# Mutating an antibody against a Fremauxvirus nuclease

The target was a nuclease from Fremauxvirus, possibly a single domain of it.

Target sequence: MIENKWVTKVLKPRLKHMFPGCIIMKNDPNDNQGIPDITVVWGGTVAMLEAKKKATAKRQPNQEWYIDHCKHDLSIFAEVVYPENLDEVMDDLYDYFYH

Starting Fv, heavy (HC) and light (LC) chains each numbered sequentially: VH: QVQLVQSGAEVKKPGSSVKVSCKASGGEDNKFILGWVRQAPGQGLEWVGSVISVVGLTNYARKFQGRVTITADKSSNIAYMELTSLRFEDTAVYYCARHNNQGPPPGVPTSGFYFDVWGQGTTVTVSS VL: QSALTQPPSASGSPGQSVTISCTGTYNDDGEYIGLSWYQQHAGKVPKLMIFEASLRPSGVPDRFSGSKSGNTASLTVSGLQAEDEADYYCSSVSDEDFRWVFGGGTKLTVL

Folding the sequences together gives this model.
Amino acid sequence: MIENKWVTKVLKPRLKHMFPGCIIMKNDPNDNQGIPDITVVWGGTVAMLEAKKKATAKRQPNQEWYIDHCKHDLSIFAEVVYPENLDEVMDDLYDYFYH
Amino acid sequence: QVQLVQSGAEVKKPGSSVKVSCKASGGEDNKFILGWVRQAPGQGLEWVGSVISVVGLTNYARKFQGRVTITADKSSNIAYMELTSLRFEDTAVYYCARHNNQGPPPGVPTSGFYFDVWGQGTTVTVSS
Amino acid sequence: QSALTQPPSASGSPGQSVTISCTGTYNDDGEYIGLSWYQQHAGKVPKLMIFEASLRPSGVPDRFSGSKSGNTASLTVSGLQAEDEADYYCSSVSDEDFRWVFGGGTKLTVL
């Protein structure tokens, strides 16, 4: 899957800065329908991020279910992230990995 | 402290399969990375693969791709490694290993990519 | 052939210091994430000695120290004791594809 520019130039560098030595994996939707695009591995655990180019990007029902499943059944961090909420998501992710 | 207890020794013929289990005891968390590492007689440590237990995401060493399957049962805290099409050179002790998933100490960021908890090892002997 | 190269052996007399190197050809930009060192006595399971290139787990004596510069990590054992005689392995994980690798191991002999 081809990453968009804000993911490669903004999101990934921000993650690497906040979580030094994290591994950012691209998830394969063919293996897990609805899985968020990105797994961040750090601090002995994982978080799932669905990257969108903007806040108004269309959300798929499988993605919404998968994010809800992560949060409520698996107790792992999962969020949709886009340029407008990036700071908020990063603050929340920091609290998750450091707690 | 998490302890890892592995299944018992196996003797297998070439071309067959083996499935080794690794049960965590004392583990209150279910968010960990479990690795499988093997050691042939007189040889060094060799990573076989790993699984992120909570989501079942796996990675395998290239030499084992297509022959190894690693799974984790989140509800039972048991992980499995299955190796198929066994060869004589697959004779080894197979270890499961993970880190203690307590998170970093305050003010000391760590990535968590290390194995500080090891199972006792499972000897797999491939002979005719 | 490992992406992490260690000398096959090292030796020192009791009380001396020995340094074991671990040089990577993987991720040539010098980023070895999760660089760790393991001690293995004959017939025993490996034991974590160093993680994050330089941190010691609880219970590991402070005469074991680690460092990393560029593509080379080093394990230094000072004040050598007989019980330090063991095999030592470095390990790292690739930030590109989430695969671990171990060095070939170094047999440390205390003379």
């Amino acid at each position: 899957m081809i990453e968009n520019k804000w993911v490669t130039k903004v999101l990934k560098p921000r993650l690497k800065h906040m979580f030094p030595g994290c591994i950012i994996m691209k998830n394969d939707p063919n293996d897990n329908q609805g899985i968020p695009d990105i797994t961040v591995v750090w601090g002995g655990t994982v978080a799932m991020l669905e990257a969108k180019k903007k806040a108004t990007a269309k959300r798929q029902p499988n993605q919404e279910w998968y994010i809800d499943h992560c949060k409520h059944d698996l107790s792992i961090f999962a969020e949709v992230v886009y340029p407008e909420n990036l700071d908020e998501v990063m603050d929340d992710l920091y609290d998750y990995f450091y707690h | 402290q998490v302890q890892l207890v592995q299944s018992g020794a196996e003797v297998k013929k070439p071309g067959s399969s083996v499935k080794v289990s690794c049960k965590a005891s004392g583990g209150e968390d279910n968010k960990f990375i479990l690795g499988w590492v093997r050691q042939a007689p007189g040889q060094g440590l060799e990573w076989v693969g790993s699984v992120i237990s909570v989501v079942g995401l796996t990675n395998y060493a290239r030499k084992f791709q297509g022959r190894v399957t690693i799974t984790a049962d989140k509800s039972s805290n048991i992980a499995y490694m299955e190796l198929t099409s066994l060869r004589f050179e697959d004779t080894a002790v197979y270890y499961c290993a993970r880190h203690n998933n307590q998170g970093p100490p305050p003010g000391v960021p760590t990535s968590g990519f290390y194995f500080d908890v090891w199972g006792q090892g499972t000897t797999v002997t491939v002979s005719s | 052939q490992s992406a992490l190269t260690q000398p096959p052996s090292a030796s020192g007399s009791p009380g001396q210091s020995v340094t074991i190197s671990c040089t990577g050809t993987y991720n040539d930009d010098g980023e070895y994430i999760g660089l760790s060192w393991y001690q293995q006595h004959a017939g025993k399971v490996p034991k974590l000695m160093i993680f994050e290139a330089s941190l010691r787990p609880s219970g590991v004596p402070d005469r074991f120290s680690g460092s990393k510069s560029g593509n080379t990590a080093s394990l230094t054992v000072s004040g050598l004791q007989a019980e330090d005689e063991a095999d030592y392995y470095c390990s790292s994980v690739s930030d590109e594809d989430f695969r671990w690798v171990f060095g070939g191991g170094t047999k440390l002999t205390v003379l």

All structures and binding changes here were predicted by computation, and none was measured.

## 1. HC V54, P109, T110 and LC I33

The first variant combined HC V54→W, P109→M and T110→I with LC I33→H. HC V54 had packed against target L74 and I76, HC P109 against W42 and Y98, and LC I33 against G21 and I23, while HC T110 grazed W42 and G43.

Computed binding held steady, so the starting design remained the baseline. The tryptophan traded target L74 for T45 and V46, the other mutated sites lost contacts, and HC S111 lost its backbone hydrogen bond to target G43. Gains and losses may have cancelled.

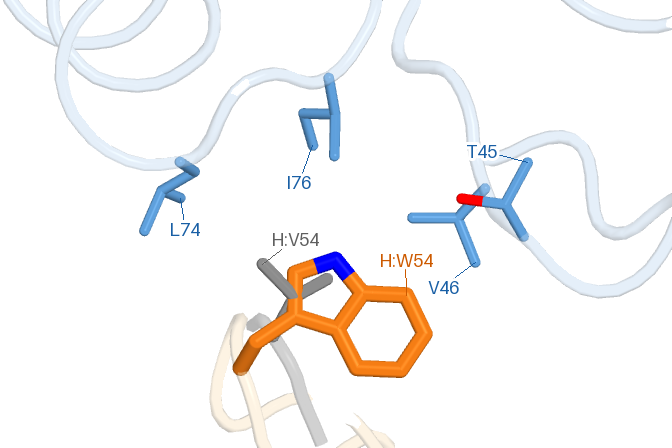
HC V54→W beside target T45, V46, L74 and I76, with the old side chain gray, the new one orange and target residues blue. Dashes in these pictures mark polar contacts in a single prediction; only those that persist from model to model count as bonds in the text.

## 2. HC F113

HC F113→L replaced a CDR-H3 ring resting on target I23 and V41. Computed binding scarcely moved. Leucine kept only I23, and HC S111 gained a backbone hydrogen bond to target G44. The ring appeared dispensable.

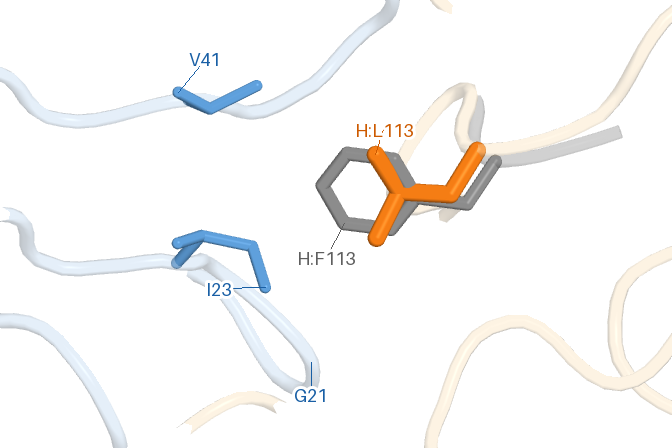
HC F113→L with target G21, I23 and V41.

## 3. HC I52 and T110

HC I52→V shortened a CDR-H2 side chain packed against target V46, and HC T110→E added charge beside target W42 and G43. Computed binding went down. Valine only brushed V46, HC V55 lost target M48, and glutamate gained nothing. Looser hydrophobic packing was a plausible cause, though the charge may have contributed.

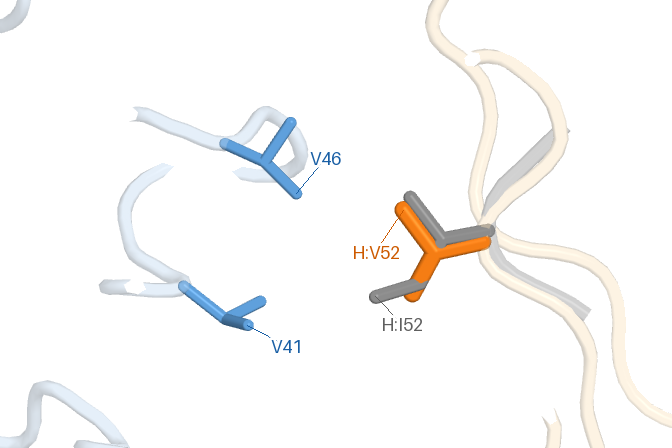
HC I52→V with target V41 and V46.

## 4. HC F113 and LC V93

HC F113→Y and LC V93→Y altered residues that both touched target I23, with the phenylalanine also reaching V41. The result was essentially unchanged computed binding. HC Y113 hydrogen-bonded to the target backbone at W42, and LC Y93 did so at G21. Possibly offsetting this, HC S111 lost its bond to target G43, and LC I33 and F98 lost some packing.

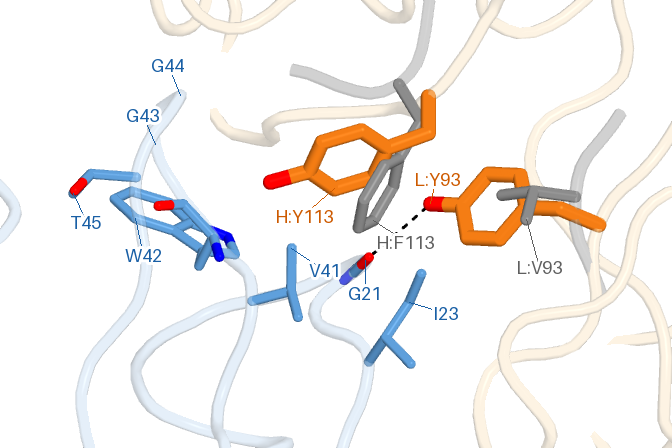
HC F113→Y and LC V93→Y with target G21, I23, V41 and W42.

## 5. HC G112 and LC V93

HC G112→D added a side chain where glycine had skimmed target G43 and G44, while LC V93→Q made a contact with target I23 polar. Down went computed binding. Aspartate bonded to the G44 backbone and glutamine still met I23, but HC S111 lost its G43 bond. Burying polar groups may have cost more than the new bond repaid.

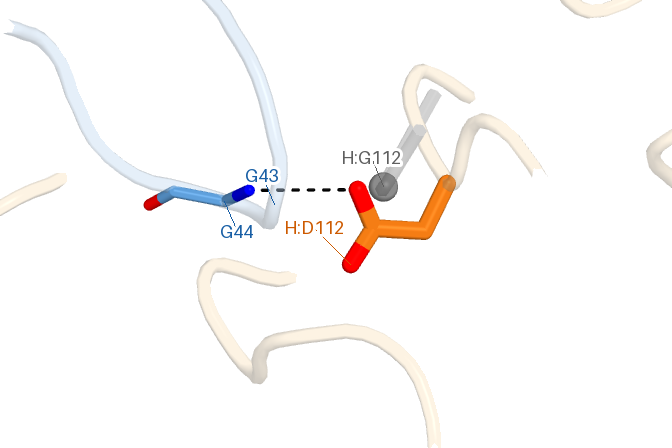
HC G112→D with target G43 and G44.

## 6. HC L57 and N101

HC L57→I came with HC N101→R. The leucine had packed against target I35, and the asparagine had lightly touched G44.

Computed binding went up, making this variant the baseline. Isoleucine grazed target M25 and T39, arginine brushed G43 through T45 plus Y96 and F97, and HC I33 settled against target G44. Arginine's reach may have helped, but such light contacts did not reveal which mutation mattered.

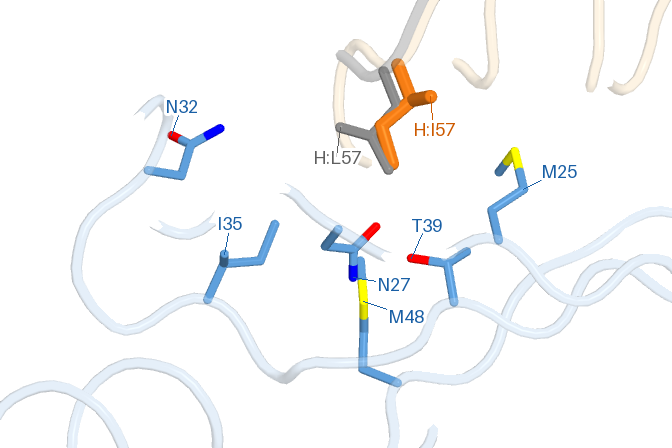
HC L57→I with target M25, N27, I35 and T39.

## 7. HC I57

HC I57→V removed one carbon from the side chain near target M25 and T39. That lowered computed binding. Valine no longer reached T39, and HC I33 lost target G44. Even this lightly touching position seemed to need more length than valine offered.

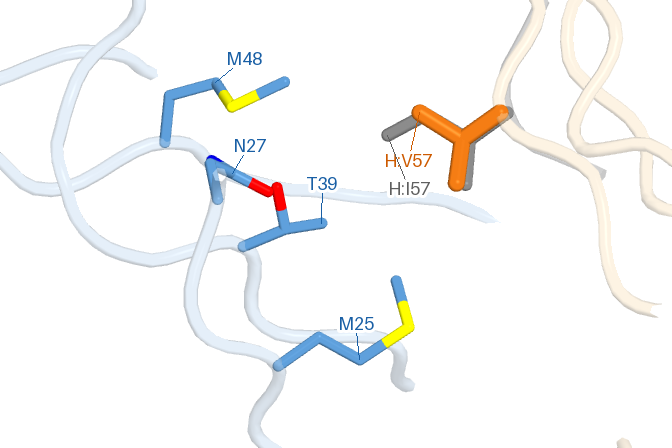
HC I57→V with target M25, N27, T39 and M48.

## 8. HC V55, R101, P109 and F113

This variant carried HC V55→Y, R101→Q, P109→Y and F113→M. Valine had contacted target M48, arginine the surface around G44 and Y96, proline W42 and Y98, and phenylalanine I23 and V41.

Computed binding went down. HC Y55 spread across target I35, M48, Y66, H69 and C70, and HC M113 preserved the ring's contacts, but HC Q101 and Y109 had no lasting partners. Those CDR-H3 losses may have outweighed the broader CDR-H2 packing.

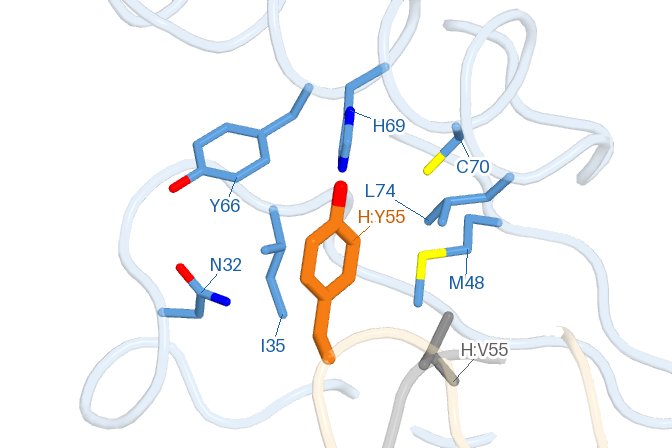
HC V55→Y with target I35, M48, Y66, H69 and C70.

## 9. HC T110

HC T110→V swapped a hydroxyl for a methyl at the fringe of target W42 and G43. It made no appreciable difference to computed binding. Valine sat just as loosely, suggesting that the hydroxyl contributed little.

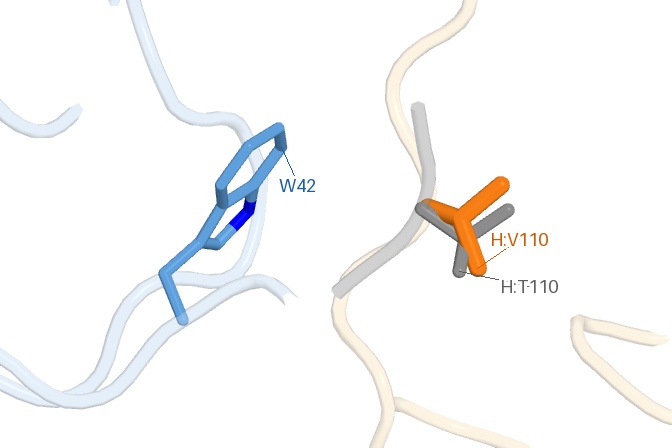
HC T110→V with target W42.

## 10. HC I52 and R101

HC I52→V, at the contact with target V46, was paired with HC R101→E, reversing the charge near target G44 and Y96. Computed binding fell. Valine again loosened from V46, and glutamate found no stable contact. Either loss could have been responsible.

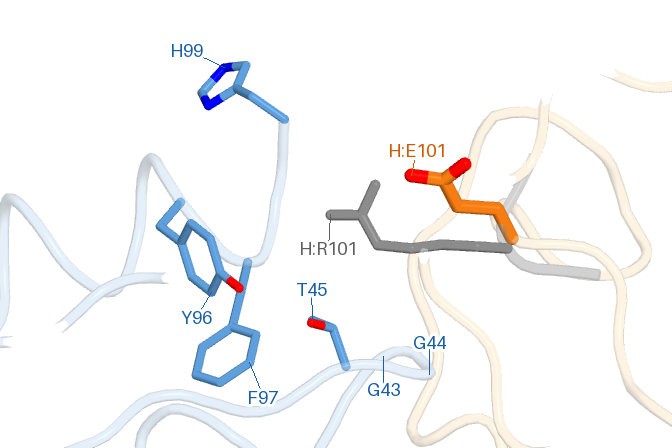
HC R101→E with target G43, G44, T45, Y96 and F97.

## 11. HC K31, R101, T110 and S111

The mutations were HC K31→R, R101→I, T110→A and S111→K. Lysine had bonded to the target backbone at S75 and serine at G43, while arginine and threonine lay loosely along the G43 turn.

Computed binding went down sharply, and the antibody shifted on the target. HC R31 kept the S75 bond and HC I101 met target T45, but HC K111 lost the G43 bond, and HC P109 left target W42. A long lysine may have fitted the turn poorly, although no mutation was tested alone.

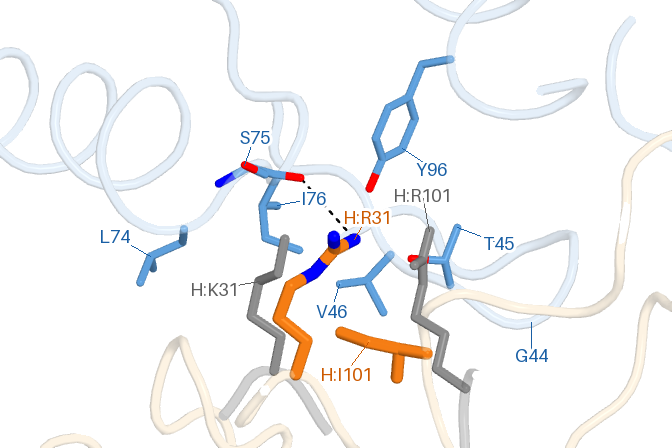
HC R101→I and K31→R with target G44, T45, S75 and I76, the old binder laid onto the new pose.

## 12. HC F113

HC F113→N put a small amide in place of the ring on target I23 and V41. Up went computed binding, and the variant became the baseline. Asparagine gave up that packing and hydrogen-bonded to the target G21 backbone, while LC D95 gained a backbone bond to target I24. Since leucine had been neutral, a well-placed polar group probably mattered more than simply removing the ring.

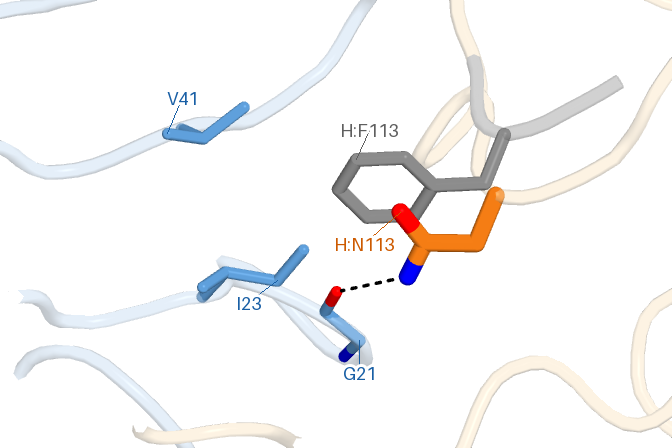
HC F113→N with target G21, I23 and V41.

## 13. LC D95

LC D95→S changed a CDR-L3 residue that formed a salt bridge with target K16 and a backbone bond with I24. Computed binding stayed level. Only the backbone bond survived, so the salt bridge apparently added little, as is common for solvent-exposed charge pairs.

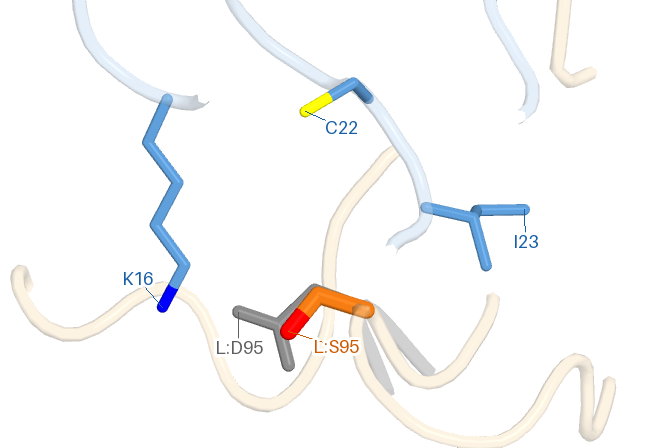
LC D95→S with target K16, C22 and I23.

## 14. HC V55 and LC D95, D97 and F98

HC V55→I joined LC D95→S, D97→G and F98→L. In the baseline, HC V55 touched target V46 and M48, LC D95 bonded to K16 and I24, LC D97 grazed I23, and LC F98 lay against M25.

Computed binding went up, and all four mutations were kept. HC I55 held target M48, LC S95 retained the I24 bond, and LC L98 covered both I23 and M25, which LC G97 brushed. Less charge and a closer fit on this hydrophobic strand may have helped. LC D95→S alone had been neutral, and the others' contributions were not separated.

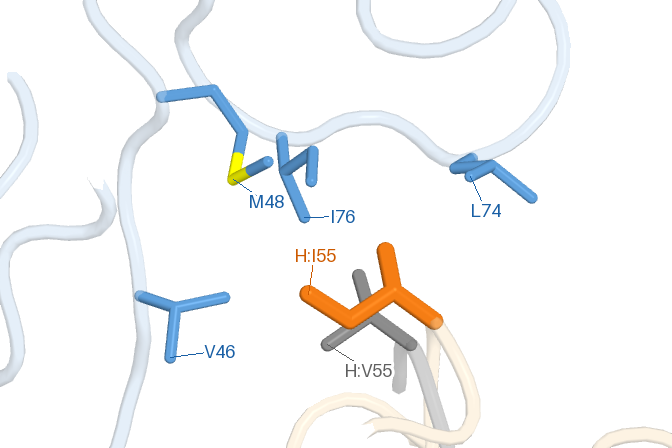
HC V55→I with target V46, M48, L74 and I76.

## 15. HC I57

HC I57→M lengthened a side chain now skimming target N27, I35 and T39. With computed binding about the same, isoleucine stayed. Methionine added only a faint touch on target M25, so extra reach seemed to offer little.

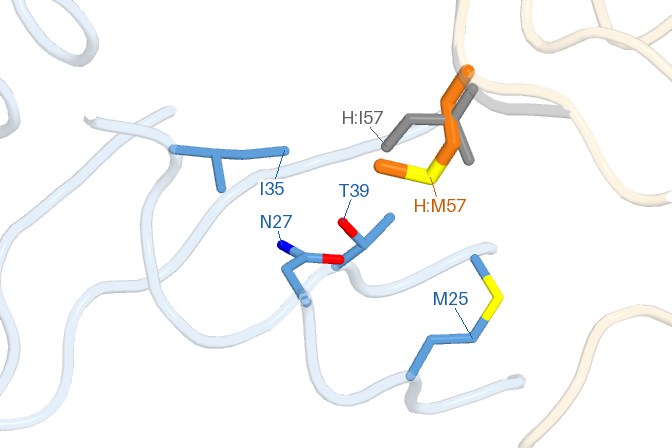
HC I57→M with target M25, N27, I35 and T39.

## What the predictions favored

Variant 14 was the best design, with computed binding far above the start. It carried HC V55→I, L57→I, N101→R and F113→N, plus LC D95→S, D97→G and F98→L.

Final sequences: VH: QVQLVQSGAEVKKPGSSVKVSCKASGGEDNKFILGWVRQAPGQGLEWVGSVISVIGITNYARKFQGRVTITADKSSNIAYMELTSLRFEDTAVYYCARHNRQGPPPGVPTSGNYFDVWGQGTTVTVSS VL: QSALTQPPSASGSPGQSVTISCTGTYNDDGEYIGLSWYQQHAGKVPKLMIFEASLRPSGVPDRFSGSKSGNTASLTVSGLQAEDEADYYCSSVSSEGLRWVFGGGTKLTVL

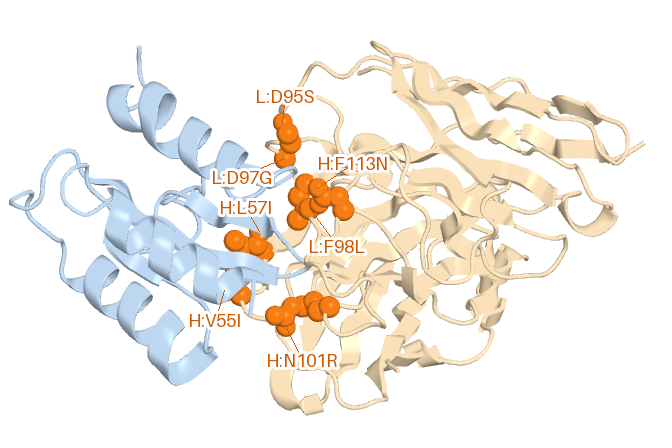
The final complex, with the target pale blue, the antibody pale orange and side chains differing from the start as orange spheres.

The predictions favored aliphatic side chains on the target's hydrophobic patches: HC I52 on V46, HC V54 on L74 and I76, HC I55 on M48, and LC V93 and L98 around I23 and M25. HC P109 covered target W42 and Y98, and HC R101 lay along G44 and T45.

Exposed target backbone suited hydrogen-bonding partners: HC N113 at G21, HC K31 at S75, and the main chains of HC T110 and S111 at G43 and LC S95 at I24. Neither a ring at HC 113 nor the salt bridge to target K16 appeared necessary.

The clearest mutation to avoid was valine at HC 57. Valine at HC 52, replacement of HC R101, and new charges at HC 110 through 112 also accompanied lower computed binding, though always alongside other mutations.